# Reading a Nanobody Interface on a Cyclase

A phenylalanine on a strand near the chain's end marks this site on a cyclase from a Verrucomicrobiota bacterium. Nearby helices and loops add both nonpolar and charged side chains.

Target sequence: MTHLAAALKQRQKGDQSIMYILIRHKVTDFAKWKSVYHEHLPARQKAGLKEVHLLRNTENPNEVILLFSVEDLDKAQAFAASDDLRQAMQRAGVSDKPDVYFLE

Starting nanobody: EVQLVESGGGLVQPGGSLRLSCAASAFNMWYGGLAWYRQAPGKGRELVAGITVMDRTNYADSVKGRFTISRDNAKNTLYLQMNSLRPEDTAVYYCAATLKFNILDEENFQYWGQGTLVTVSS

Backbone model:
Amino acid sequence: MTHLAAALKQRQKGDQSIMYILIRHKVTDFAKWKSVYHEHLPARQKAGLKEVHLLRNTENPNEVILLFSVEDLDKAQAFAASDDLRQAMQRAGVSDKPDVYFLE
Amino acid sequence: EVQLVESGGGLVQPGGSLRLSCAASAFNMWYGGLAWYRQAPGKGRELVAGITVMDRTNYADSVKGRFTISRDNAKNTLYLQMNSLRPEDTAVYYCAATLKFNILDEENFQYWGQGTLVTVSS
Repeated sequence: MTHLAAALKQRQKGDQSIMYILIRHKVTDFAKWKSVYHEHLPARQKAGLKEVHLLRNTENPNEVILLFSVEDLDKAQAFAASDDLRQAMQRAGVSDKPDVYFLE
Repeated sequence: EVQLVESGGGLVQPGGSLRLSCAASAFNMWYGGLAWYRQAPGKGRELVAGITVMDRTNYADSVKGRFTISRDNAKNTLYLQMNSLRPEDTAVYYCAATLKFNILDEENFQYWGQGTLVTVSS
């Protein structure tokens, strides 16, 4: 009985639901985009978004795929809808409508 | 501060058309949920059409096939094309925006425009 109680307590300390956001969009120029993306790191950190992968399509190197881990969905949503990100996307040359996937 | 400003309302005869616009400022339409709501005199506010961050649309049954929601992210503007208008479409139309990815619940919409009046009558 003592082992069962300890196991139940450890189970409630198990992995929190980790959320991910996958984004695909095209950019006019990857080097320009990457520079703006790098400069914008503090804003992403404040929003609890951590880069897991930054990937490029080998057949179109201006197509970028980003996987972020999400610490706080409310902060991530507020950042995503913010004017700050909208302006950064314009400066960076994001050139098509992003595809967005919310993952567990 | 997010601001939403509607325009394009007016008086129109049954069967006519109107196009509503909602200009947004300080809001990123690439990643925000958007909707049109309407409120007729003496009635509660109801969803007319919504568009999610994944560009999925939802329409009230009463407007399906007649109304089209769309957005132009370069202009940061939401549209509602209203065709085949009926007297029961008479209402104040509101542009609404949410930070949430779920657009089906009115309580998720934190930002609202002042509304634009649409009157459909002979």

Every structure and outcome here is predicted, and none is measured. Numbering is sequential along each chain and follows no antibody scheme. Each candidate mutates the binder and is compared with the current lead, initially the starting nanobody.

## 1. V53D

Q: Determine whether predicted binding rises after V53D.

A: No, it falls. In CDR2, Val53 rests against the target's Phe102, while the aspartate candidate cannot be placed reliably. A negative charge probably suits that ring poorly.

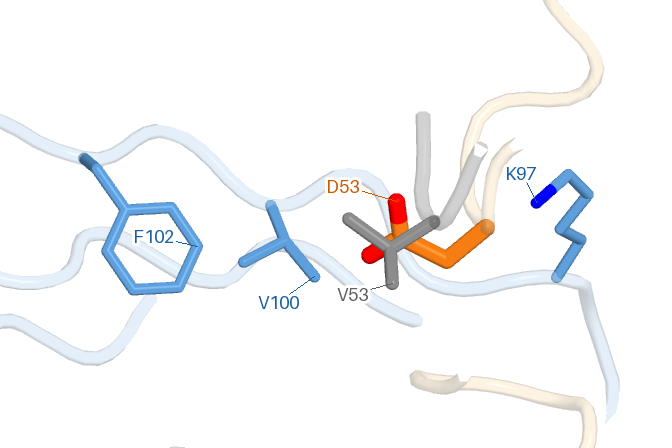
V53D, with the old side chain gray, the new one orange, and target Lys97, Val100 and Phe102 blue. Dashes in these pictures mark polar contacts in a single prediction; the discussion ignores those that don't recur across predictions.

## 2. W30L

Q: True or false: W30L is predicted to outperform the current lead.

A: False, it underperforms. Trp30 in CDR1 lies across target Met89, Asp96, Lys97 and Pro98. Leucine leaves the binding position uncertain, perhaps because it cannot cover such a broad patch.

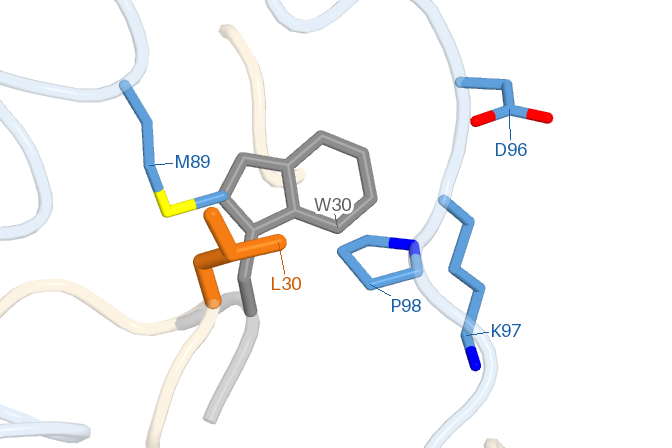
W30L overlaid on the earlier pose, with target Met89, Asp96, Lys97 and Pro98.

## 3. N28K

Q: Classify the predicted effect of N28K as affinity-enhancing, affinity-reducing or neutral.

A: Strongly affinity-reducing. Asn28 in CDR1 hydrogen-bonds to the backbone of target Ala80, shares a backbone-to-backbone bond with Ala81, and touches Ala81 and Arg86. Lysine yields no dependable complex and is probably too long for this close fit.

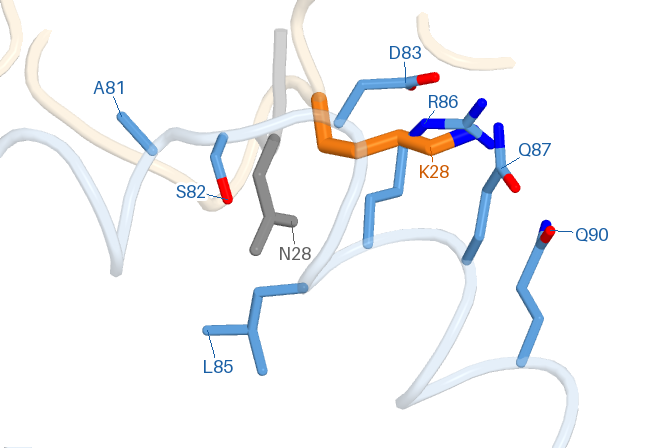
N28K overlaid on the earlier pose, near target Ala81, Asp83 and Arg86.

## 4. M54W

Q: What happens to predicted binding when the binder carries M54W?

A: It probably deteriorates. Met54 in CDR2 leans on target Phe102, and with tryptophan the docking becomes uncertain. A rigid double ring may not fit where a flexible chain does.

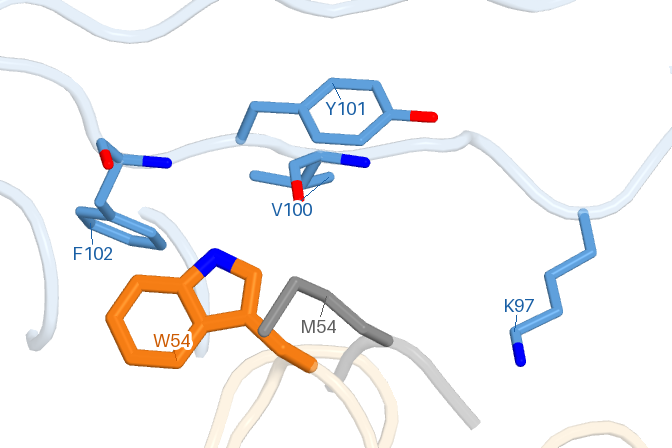
M54W with target Lys97, Val100, Tyr101 and Phe102.

## 5. F101W

Q: Is the F101W candidate predicted to bind less well than the current lead?

A: No, better, and it becomes the current lead. Phe101 in CDR3 meets target Gln77 and Phe102. Tryptophan keeps both, reaches target Ile18, Ile21, Leu73, Ala76 and Ala80, and adds a backbone hydrogen bond with Gln77. The larger ring seems to fill a nonpolar hollow between helix and strands. Elsewhere, binder Asp55 gains a salt bridge with target Lys97.

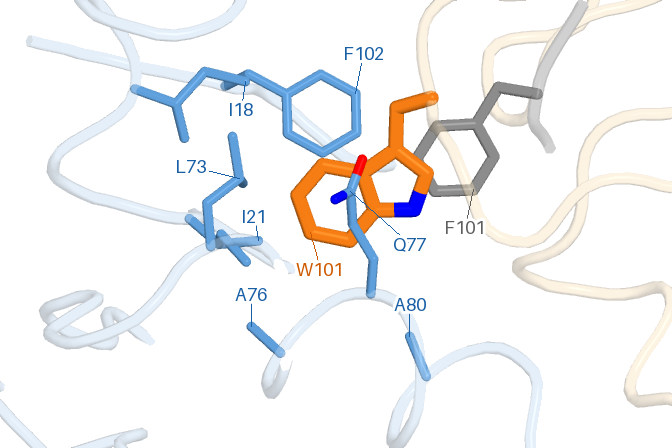
F101W among target Ile18, Ile21, Leu73, Gln77 and Phe102.

## 6. N28K

Q: With binder Trp101 in place, determine whether predicted binding rises after N28K.

A: No, it falls steeply. Binder Asn28 still bonds to the backbone of target Ala80 and Ala81, and lysine again gives no convincing arrangement. The added CDR3 contacts apparently cannot compensate.

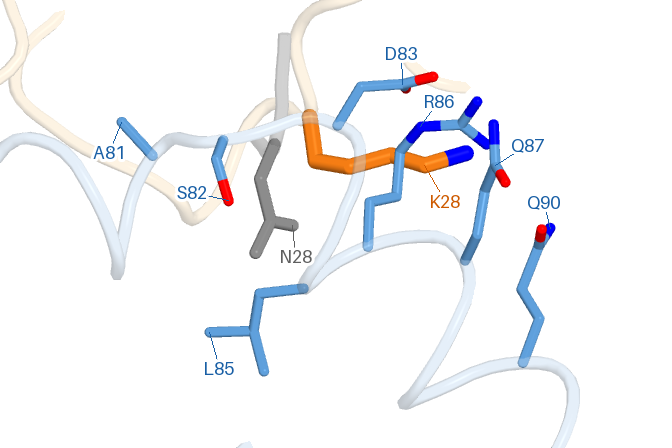
N28K superimposed on the earlier pose, beside target Ala81, Leu85 and Arg86.

## 7. W30E

Q: True or false: W30E is predicted to outperform the current lead.

A: False, it underperforms by a wide margin. Glutamate replaces the ring covering target Met89 and the Asp96 to Pro98 loop, and no clear binding mode emerges. Lost nonpolar surface and a like charge near Asp96 may both contribute.

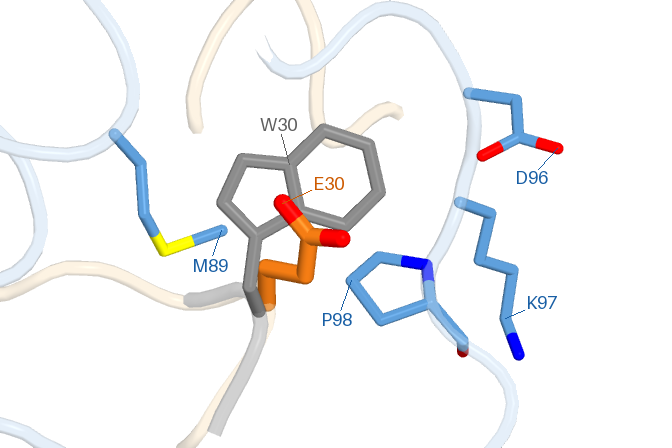
W30E superimposed on the earlier pose, beside target Met89, Asp96 and Lys97.

## 8. L104S

Q: Classify the predicted effect of L104S as affinity-enhancing, affinity-reducing or neutral.

A: Roughly neutral, so the current lead keeps leucine. Neither side chain at this CDR3 position touches the target consistently, which may explain the indifference.

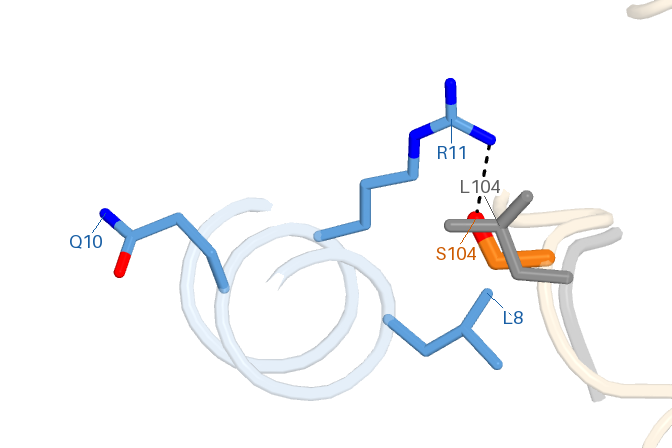
L104S with target Leu8, Gln10 and Arg11.

## 9. K100V

Q: What happens to predicted binding when the binder carries K100V?

A: It probably deteriorates. Lys100 in CDR3 forms a salt bridge with target Asp74, whereas the short, uncharged valine only grazes target Gln12 and Gln77. Binder Trp101 also loses its backbone hydrogen bond with Gln77, so the cost may extend beyond the charge pair.

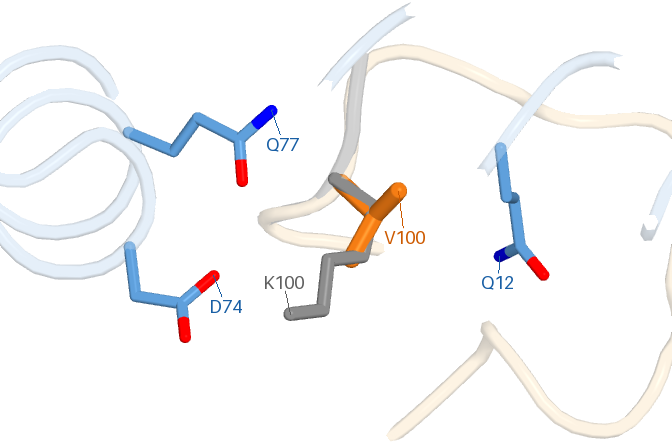
K100V with target Gln12, Asp74 and Gln77.

## 10. L99P

Q: Is the L99P candidate predicted to bind less well than the current lead?

A: No, far better, and L99P joins F101W in the current lead. This CDR3 residue shifts its contact from target Ala78 to Gln77, which hardly explains so large a gain. Proline restricts the backbone and may hold the loop in a favorable shape.

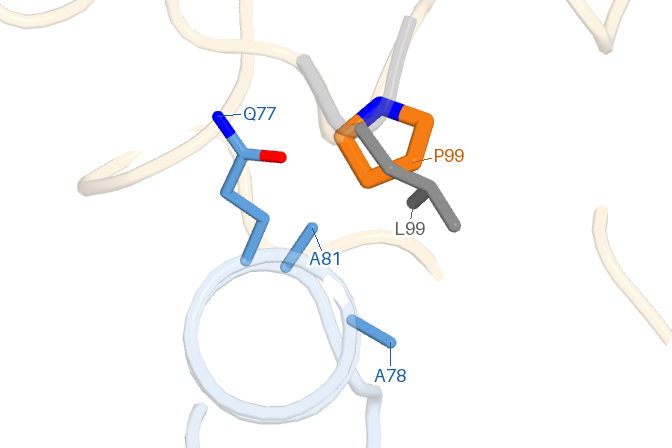
L99P with target Gln77, Ala78 and Ala81.

## 11. N28F

Q: Determine whether predicted binding rises after N28F.

A: No, it drops sharply. Phenylalanine's side chain cannot reproduce the hydrogen bond from binder Asn28 to the backbone of target Ala80, and the candidate's placement is unresolved. The ring may also crowd the helix.

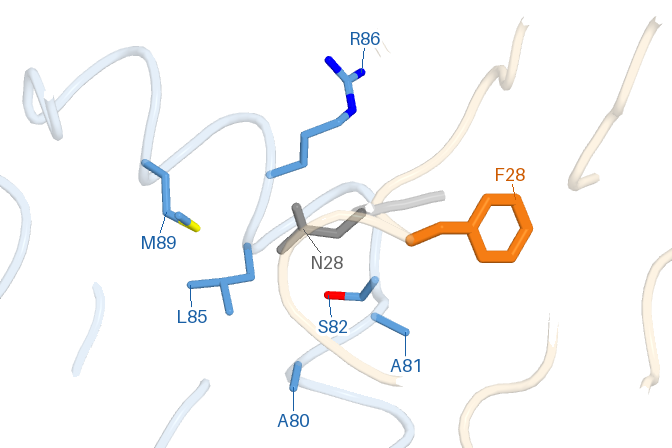
N28F overlaid on the earlier pose, near target Ala80, Ala81 and Arg86.

## 12. W30Q

Q: True or false: W30Q is predicted to outperform the current lead.

A: False, it does far worse. Without the binder's tryptophan against target Met89 and Pro98, the modelled complex is unreliable. Glutamine is uncharged and leucine also falls short, so the missing broad ring is the likeliest common cause.

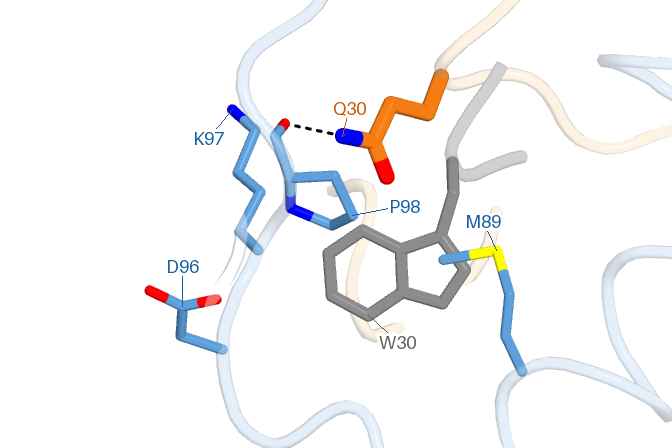
W30Q with target Met89, Asp96, Lys97 and Pro98.

## 13. Y31R

Q: Classify the predicted effect of Y31R as affinity-enhancing, affinity-reducing or neutral.

A: Strongly affinity-reducing. Tyr31 in CDR1 nestles among target Ile23, Ala80, Leu85, Met89, Pro98 and Val100. The arginine candidate finds no definite seat, plausibly because these nonpolar side chains offer its charge no partner.

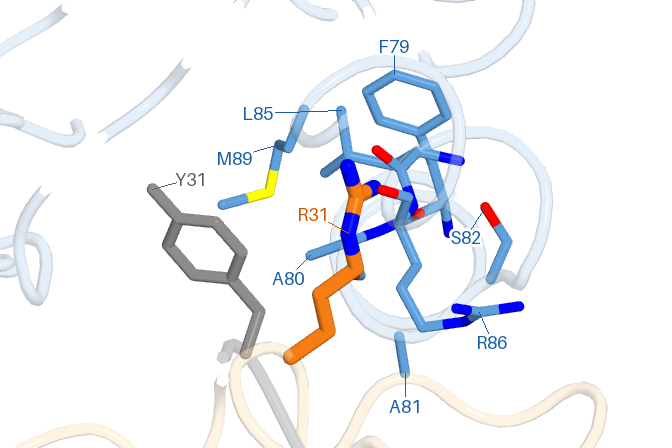
Y31R overlaid on the earlier pose, near target Ala80, Leu85 and Met89.

## 14. F27I

Q: What happens to predicted binding when the binder carries F27I?

A: It probably deteriorates severely. Phe27 in CDR1 touches only target Ala81, yet isoleucine leaves the whole docking in doubt. That contact does not explain the size of the loss; the ring may help shape CDR1.

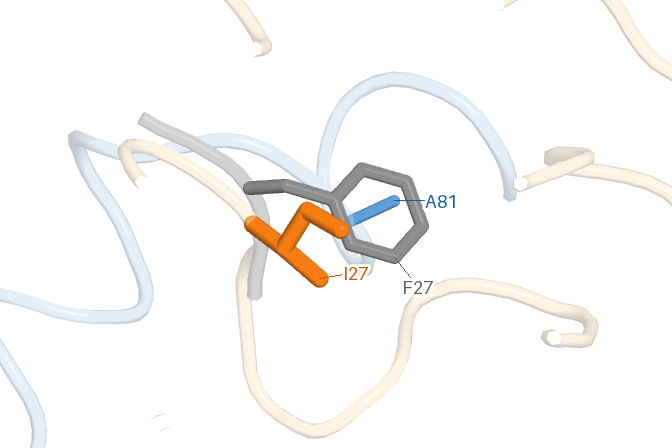
F27I overlaid on the earlier pose, beside target Ala81.

## 15. N28Q

Q: Is the N28Q candidate predicted to bind less well than the current lead?

A: Yes, far less well. Glutamine keeps the amide of binder Asn28 but is one carbon longer, and no trustworthy complex results. Bonding to the target backbone at Ala80 seems to demand an exact reach, consistent with lysine and phenylalanine also losing.

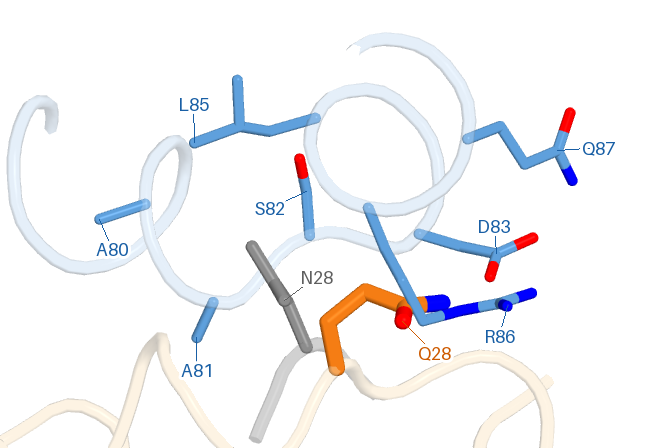
N28Q overlaid on the earlier pose, near target Ala80, Ala81 and Arg86.

## 16. N108S

Q: Determine whether predicted binding rises after N108S.

A: Yes, it rises, and this candidate becomes the current lead. Neither asparagine nor serine at this CDR3 position stays in touch with the target, so direct contacts do not explain the gain.

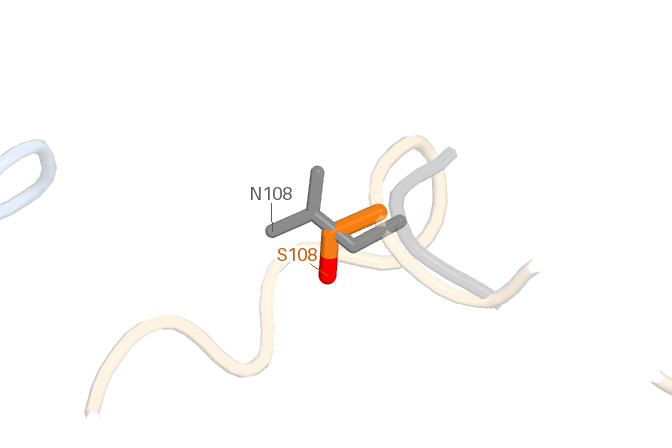
N108S, with no target residue close enough to draw.

## What the predictions favor

The best candidate overall is F101W+L99P+N108S. It is predicted to bind far better than the starting nanobody, and its interface is modelled with confidence.

Final sequence: EVQLVESGGGLVQPGGSLRLSCAASAFNMWYGGLAWYRQAPGKGRELVAGITVMDRTNYADSVKGRFTISRDNAKNTLYLQMNSLRPEDTAVYYCAATPKWNILDEESFQYWGQGTLVTVSS

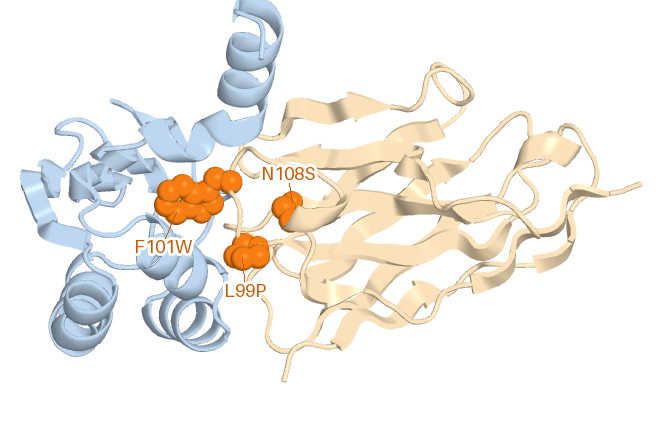
The final complex, with the target pale blue, the binder pale orange and the side chains of F101W+L99P+N108S as orange spheres.

In the binder's CDR1, the predictions favor a short amide at Asn28 for the target backbone at Ala80. They also favor aromatic rings around it: Phe27 beside target Ala81, Trp30 over Met89 and Pro98, and Tyr31 in the target's nonpolar patch around Leu85. In CDR2, the moderately sized, nonpolar Val53 and Met54 suit target Phe102, while binder Asp55 pairs with target Lys97.

In CDR3, they favor proline at 99, a positive Lys100 for target Asp74, and a large Trp101 between the target's helix and strands. Binder Ser108 helps for unclear reasons, and position 104 accepts leucine or serine. Binder Trp101, Asn102 and Ile103 also meet target Asp15 in the final model, though no mutation isolates those contacts.

The changes to avoid, by these predictions, are larger side chains at binder positions 28 and 54, a negative charge at 53, loss of the salt bridge at 100, and removal of the aromatic rings at 27, 30 or 31.